The target here is a bacteriocin-protection protein of the YdeI or OmpD-associated family, from Owenweeksia hongkongensis; the stretch used may be one domain of it. The binder is a minibinder of 90 residues.

Target sequence: MFHYPHMDIPFEIADALLGESNQVRVIMYLENGAKLHRALKRTKNGETRIALGKSTLKQAKINPDLELSLYLEIDETEFGFEMPEELAEVMRQDPEGDKAFRELKPGLQRSFLHYIVSAKTVDTRIKRSLKLIDNLKQGIISAGTHRQG

Starting design: ELKVRLLMYDEDDGIMLFQVDDYYILAEYNAETGEATVLFYFDPDGEPDAAEDYIIRLIVIGTDDNGRPEFEVEIEAAEDFEEFEEFEEQ

In silico complex, binder last:
Amino acid sequence: MFHYPHMDIPFEIADALLGESNQVRVIMYLENGAKLHRALKRTKNGETRIALGKSTLKQAKINPDLELSLYLEIDETEFGFEMPEELAEVMRQDPEGDKAFRELKPGLQRSFLHYIVSAKTVDTRIKRSLKLIDNLKQGIISAGTHRQG
Amino acid sequence: ELKVRLLMYDEDDGIMLFQVDDYYILAEYNAETGEATVLFYFDPDGEPDAAEDYIIRLIVIGTDDNGRPEFEVEIEAAEDFEEFEEFEEQ
């Protein structure tokens, strides 16, 4: 069954990964080569599914009207996404920065990881890692914009 | 009203990270138009979301006491569009 913005996962497969839990981090490997870090969740009605947003469908070149071949495994990464070597090294050298990053909510942690990983060169990833850690130690960069309307 | 914070601004690459209420938005900022193009939405659990259809307009209104830019933010759903047309196999 294909539902935008989520994918229903066959119960047998989902139950093996979830066990008694209602969610678990997984890695989705798609036959077109895409690799996605997601949460596999069990709803209160017993449905087991993974959220797939429109942007993700486009970037991963998924046609929501067709059957999708995929492979799932447990995501054993510490933060639920790739940890770039450059940020890891910055955090290792800066315990205060390491602590600040680890205190962020998981969603914000992953957002920053995407910011760093989206850079194509090592030099840019280093720059982004240093900037991120400096910003975290100093607090929010700007707090002046909050209007729509 | 939306509660909006600018969490990170990489002015060299034109990349911004916003918090909008409980969501996070990673965007490219075009200083010439004052508009940001959303790269990713992240829900509170950090799942990337499909909401690529927003146009975010940033208007620089000054600098705060720390020398950082202040923005007004307009957020609008993009109209008329699905870049991605559905196909059905016959």

Everything below, poses and outcomes alike, comes from computation rather than the bench, and real binding could look different.

The starting design lays a set of strands and their loops against the target. In the middle, binder residues M8, I15, L17, Y24 and L26 pack around the target's F112, Y115, G107, L108 and S111. Around them sits a ring of acids: D10, D12 and D13 face the target's K127 and R128, while D45, E47 and D53 pair with its K41, R25 and K54. At the binder's first residue, E1 meets the target's R147. Each design below changes the parent sequence, meaning the best version so far.

Q: What does F84→Y do, near the end of the binder chain?

A: F84 sits in a loop and has no steady contact with the target. With tyrosine there, computed binding stays about level, so the parent sequence is unchanged. Y84 finds no steady partner either. The pose shifts a little, but a residue this detached probably has little direct say in the interface.

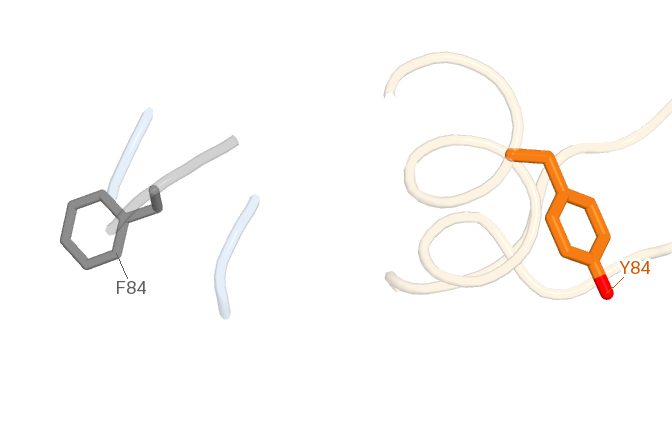
Close-up of F84→Y, with the old side chain in gray and the new one in orange; target residues would be blue, but none is close enough to be drawn. These views use one predicted model apiece and draw its polar contacts as dashes; only those that persist from model to model count as bonds in the text.

Q: And E74→I, on strand 6?

A: E74 only grazes the target's Q148. The modelled interaction neither strengthens nor weakens noticeably, and the parent sequence stays. I74 loses even that light touch, while Y23 and Y54 of the binder now rest against the target's F2. Giving up so slight a contact probably costs little.

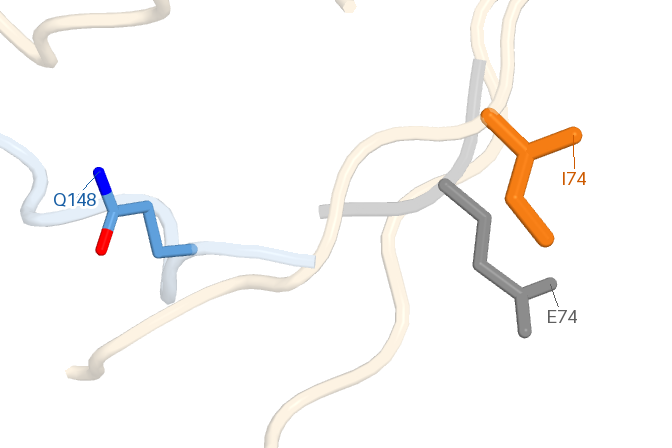
Close-up of E74→I, with the target's Q148.

Q: What if four mutations arrive together: L6→A, Y24→L, E47→A and E72→D?

A: In the parent sequence, L6 on strand 1 lightly touches the target's I141, S142 and T145. Y24 on strand 3 packs against G107, L108 and S111. E47, in a loop, pairs with R25, leans on R38 and A39, and hydrogen-bonds to the backbone of A39. E72 on strand 6 touches nothing steadily. This design's predicted binding goes down, and the parent sequence is kept. The model gives no reliable placement, so there are no new contacts to read. Losing the charge that faces R25 may contribute, but the four changes can't be separated.

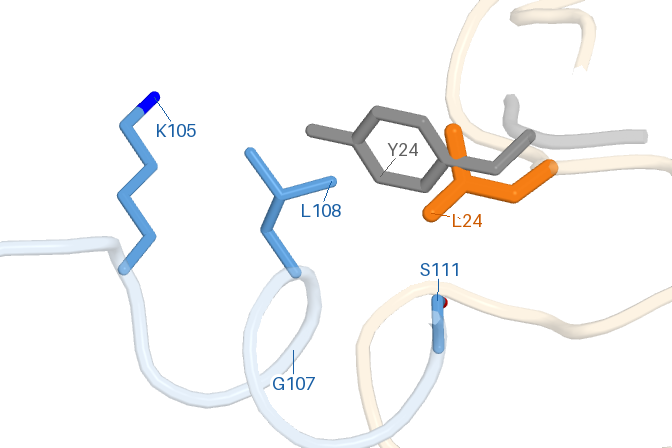
Close-up of Y24→L, with the target's K105, G107, L108 and S111.

Q: How does the parent sequence take D13→E, A50→E and I75→V?

A: D13 is a loop residue paired with the target's R128. A50, in another loop, just reaches Y4, and I75 on strand 6 offers a backbone hydrogen bond to Q148. Together the mutations leave the modelled interaction weaker, so they are dropped. Again the pose can't be trusted in detail. Nothing in the contacts says which change is responsible.

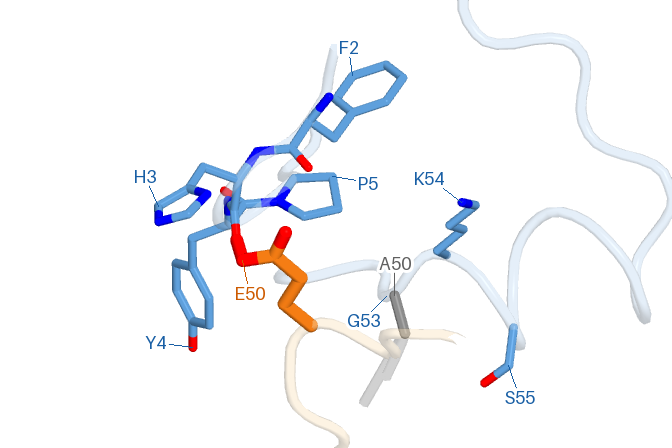
Close-up of A50→E, with the target's F2, H3, Y4, P5, G53, K54 and S55.

Q: What happens when I15 on strand 2 loses a single carbon, as I15→V?

A: I15 packs against the target's Y115. Computed binding goes up by a wide margin, and V15 joins the parent sequence. V15 still packs on Y115 and now also on R128, within a shifted pose. A slightly smaller side chain may suit this spot better, though these contacts alone hardly explain so large a gain.

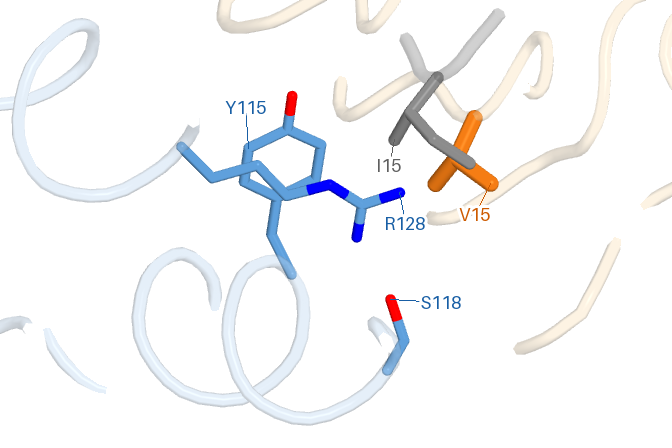
Close-up of I15→V, with the target's Y115, S118 and R128.

Q: What do F40→E, E47→D and D49→E do as a set?

A: F40, on strand 4, packs against S55 and Q59, both polar. E47 pairs with R25 and also contacts R38 and A39. D49, in the same loop, has a salt bridge with R38 and hydrogen bonds to G53 and T56. With all three mutations the modelled interaction gets stronger, and the set is carried forward. E40 now hydrogen-bonds to S55, D47 keeps its pairing with R25, and E49 merely brushes S55. A polar side chain at 40 probably suits its polar neighbors better than phenylalanine does, but the gain belongs to the set, not to any one member.

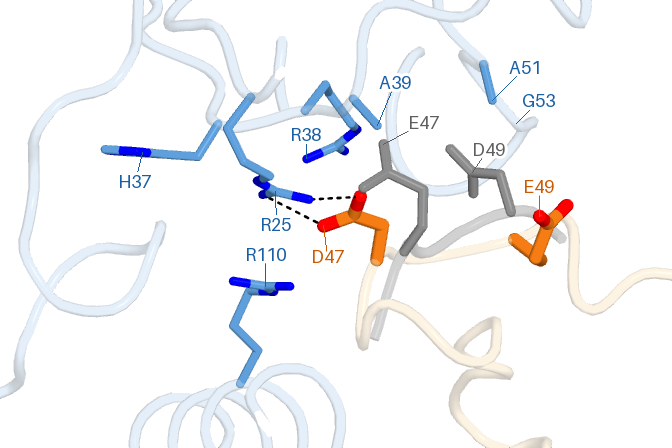
Close-up of D49→E and E47→D, with the target's R25, H37, R38, A39, A51, G53 and R110.

Q: Next come E1→G, L26→I, E49→I and R68→N. What do they replace, and what follows?

A: E1, at the start of the chain, packs on T145 and R147. L26 on strand 3 rests on Y115, E49 scarcely reaches S55, and R68 on strand 6 packs against I140 and I141. Predicted binding improves, and all four mutations enter the parent sequence. G1 lets go of the target and N68 only skims I140, while I26 covers H114 as well as Y115. I49 now packs on Y4, where a greasy side chain plausibly fits better than a charged one. Which mutation matters most is not resolved.

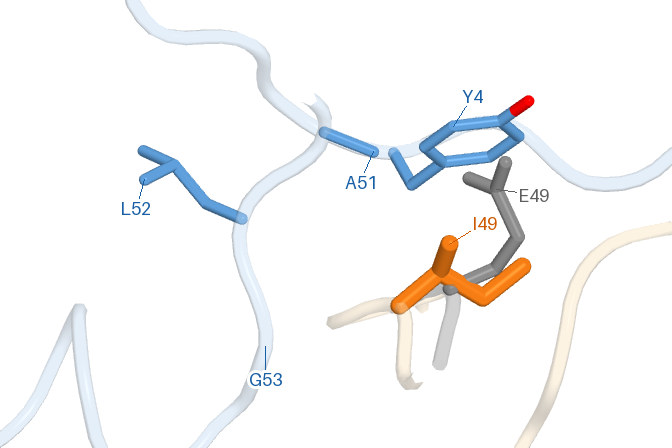
Close-up of E49→I, with the target's Y4, A51, L52 and G53.

Q: What about A50→E on its own, in this newer parent sequence?

A: A50 now packs on P5, G53, K54 and L57, and its backbone pairs with that of L52. Computed binding barely moves, so alanine remains. E50 gives up the packing but keeps the backbone pairing with L52, which may be why so little changes.

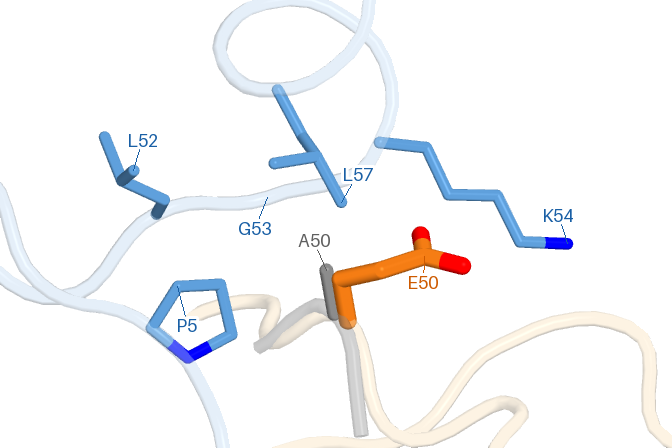
Close-up of A50→E, with the target's P5, L52, G53, K54 and L57.

Q: Can L6→V, V15→K, M16→F and Y24→F be made at once?

A: L6 has no steady contact at this stage. V15 packs on Y115 and R128 and has a backbone hydrogen bond to Y115. M16, on strand 2, grazes Y115, and Y24 packs on G107, L108 and S111. The modelled interaction comes out about even, and the parent sequence stands. V6 now touches A143, K15 keeps only its backbone bond, F16 still grazes Y115, and F24 has the same partners as Y24. That suggests the aromatic ring, more than the hydroxyl, does the work at 24.

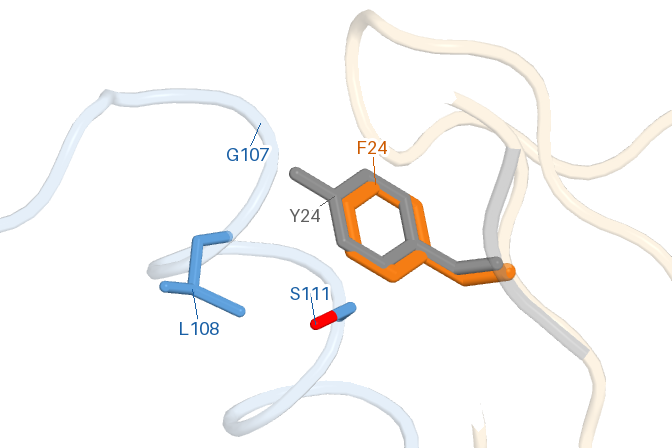
Close-up of Y24→F, with the target's G107, L108 and S111.

Q: What does D45→H change?

A: D45 is a loop acid with a salt bridge to K41, a hydrogen bond to Q23 and a backbone hydrogen bond to R110. Swapping in histidine leaves predicted binding much as it was, so D45 stays. H45 packs on A39 and K41 instead, and the backbone bond to R110 survives. The new packing may make up for the lost charge pairing.

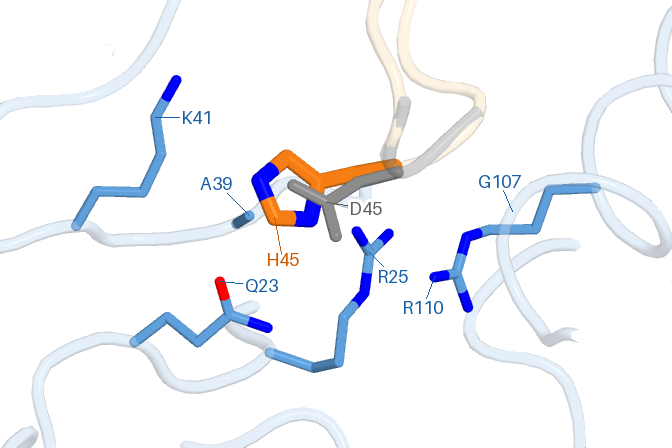
Close-up of D45→H, with the target's Q23, R25, A39, K41, G107 and R110.

Q: How do Y24→F, E40→D and F42→Q fare together?

A: Y24 holds its usual place on G107, L108 and S111. E40 only brushes K54, and F42, also on strand 4, packs on H114. There is no real change in computed binding, and the parent sequence carries on. F24 again matches tyrosine's contacts, while D40 reaches nothing steadily. Q42 stays on H114 and adds a hydrogen bond to S111, so a polar side chain seems acceptable at 42.

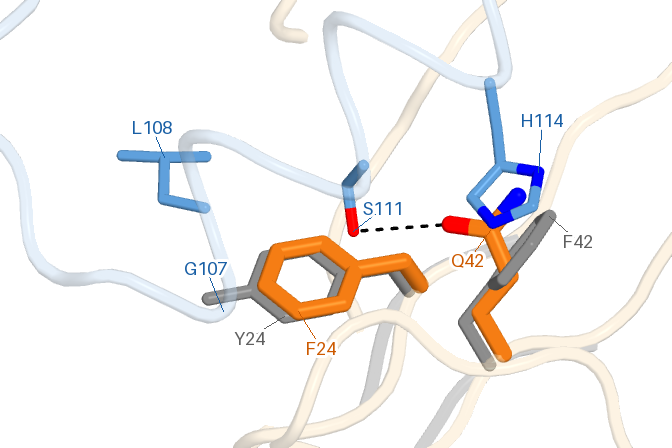
Close-up of Y24→F and F42→Q, with the target's G107, L108, S111 and H114.

Q: What do D10→R, L17→A and I25→D do to the core and its edge?

A: D10 on strand 1 pairs with K127 and R128 and has a backbone hydrogen bond to Y115. L17 on strand 2 packs on S111, F112 and Y115, and I25 on strand 3 sits on F2. The modelled interaction weakens sharply, and the set is discarded. R10 and D25 have no steady contacts, and A17 keeps only F112. An arginine facing K127 and R128 probably meets repulsion, though the small alanine and the misplaced acid could matter just as much.

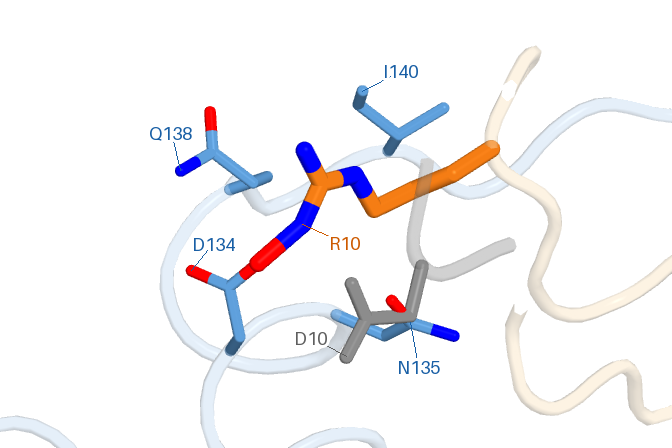
Close-up of D10→R, with the target's D134, N135, Q138 and I140.

Q: And L17→E, E40→D, D45→Q and I49→Y?

A: L17 packs on S111, F112 and Y115; E40 brushes K54; D45 pairs with K41 and bonds to Q23 and R110; I49 packs on Y4. Computed binding goes down steeply, leaving the parent sequence in place. E17 hydrogen-bonds to S111 and still touches F112, but loses Y115. Q45 keeps R110 without the charge pairing, and Y49 stays on Y4. A charged side chain at 17 likely sits poorly beside those aromatic rings, yet the set doesn't isolate it.

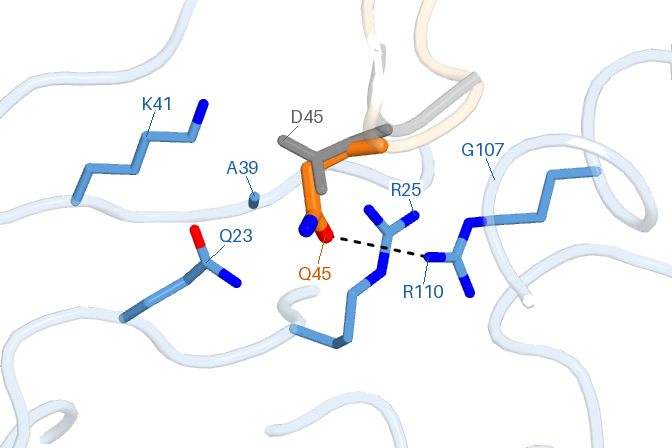
Close-up of D45→Q, with the target's Q23, R25, A39, K41, G107 and R110.

Q: What if V15→I, D45→L, D47→K and N68→S are combined?

A: V15 packs on Y115 and R128, and D45 pairs with K41. D47 pairs with R25, packs on R38 and hydrogen-bonds to the backbone of A39, while N68 just touches I140. Predicted binding falls a long way, and none of the four is kept. The model finds no dependable pose to inspect. Lysine at 47 would put like charges together near R25 and R38, a plausible but unproven cause.

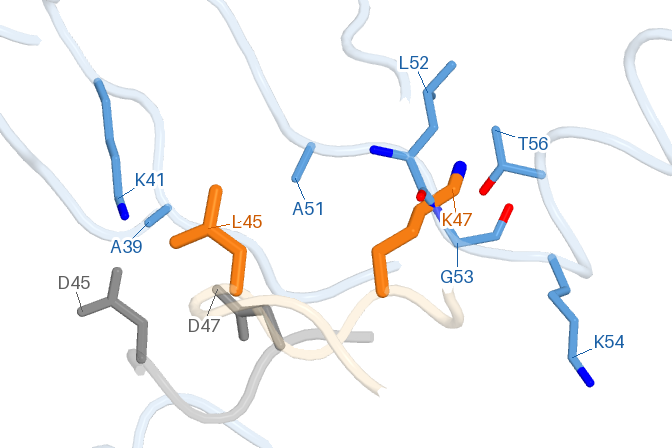
Close-up of D45→L and D47→K, with the target's A39, K41, A51, L52, G53, K54 and T56.

Q: What follows from K3→R, E40→Y, D47→I and A50→I?

A: K3, near the start of the chain, has no steady contact, and E40 brushes K54. D47 holds R25, R38 and A39, and A50 packs on P5, G53, K54 and L57 beside its backbone pairing with L52. The modelled interaction becomes far weaker, so the parent sequence holds. The binder now sits differently: Y40 lands on F112 and I141, I47 only skims Y115 and K131, and I50 skims G144. Isoleucine can't replace the charge pairing with R25, which may be part of the loss.

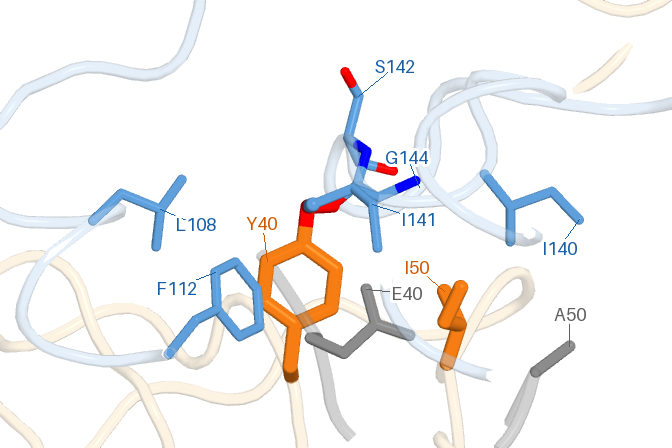
Close-up of A50→I and E40→Y, with the target's L108, F112, I140, I141, S142 and G144.

Q: Does M8→Q matter, in the middle of strand 1?

A: M8 packs on F112, Y115, K131 and L132. With glutamine, computed binding is roughly the same, and methionine stays. Q8 still covers F112, Y115 and L132. The two side chains are similar in length, which may be why most of the packing survives.

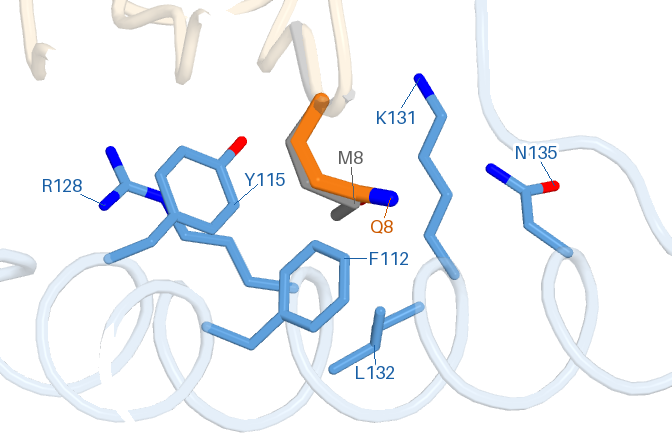
Close-up of M8→Q, with the target's F112, Y115, R128, K131, L132 and N135.

Q: What does Y41→Q do on strand 4?

A: Y41 packs on the target's F2. The modelled interaction gets stronger, and Q41 enters the parent sequence. Q41 only brushes K54, and I25 lets go of F2, but D53 now forms a salt bridge with K54. That added charge pairing may help; otherwise the contacts don't clearly explain the gain.

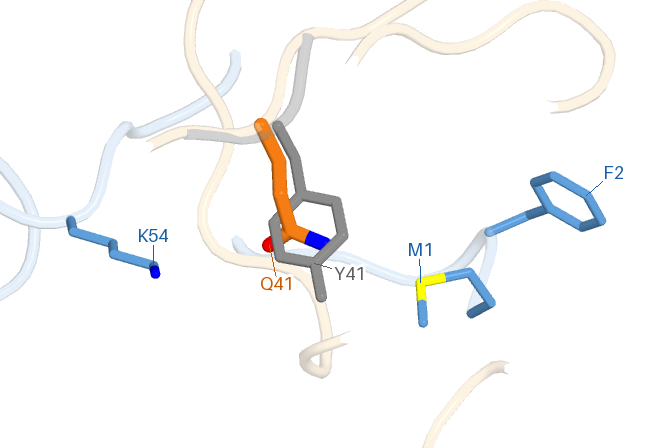
Close-up of Y41→Q, with the target's M1, F2 and K54.

This last version is the best of all, with predicted binding far above that of the starting design.

Final design: GLKVRLLMYDEDDGVMLFQVDDYYIIAEYNAETGEATVLEQFDPDGDPIAAEDYIIRLIVIGTDDNGNPEFEVEIEAAEDFEEFEEFEEQ

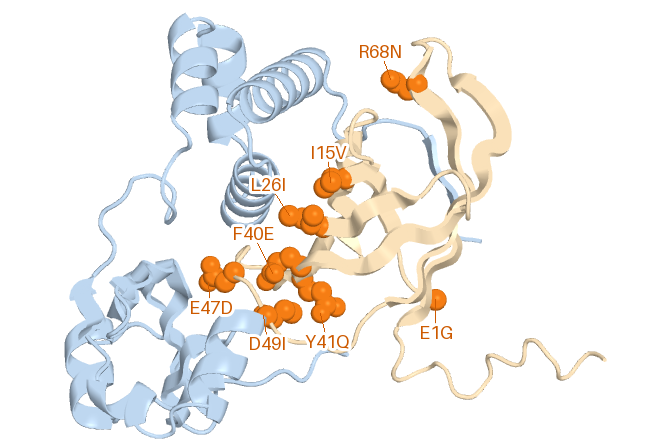
The whole final complex, with the target in pale blue, the binder in pale orange, and the side chains that differ from the start as orange spheres.

So what does this target want from a binder? The predictions favor a greasy, partly aromatic center ringed by acids. At 15, valine beats isoleucine in a direct comparison, against the target's Y115 and R128. Position 17 seems to want a full-sized greasy side chain by F112 and Y115, since alanine and glutamate both appear in sets that fall far. At 24, tyrosine and phenylalanine look interchangeable over G107, L108 and S111. Position 8 takes methionine or glutamine.

Around that center, acids at 10, 12 and 13 suit K127 and R128, and an acid at 47 suits R25 and R38. Position 45 is more forgiving, as histidine does about as well as aspartate. Isoleucine at 49 fits beside Y4, glutamine at 41 does better than tyrosine, and an acid at 40 is a sound choice.

The things to avoid are positive charge at 10 or 47, and charge or a very small side chain at 17. Those warnings come from mutations made in groups, so they are reasonable suspicions, not settled rules.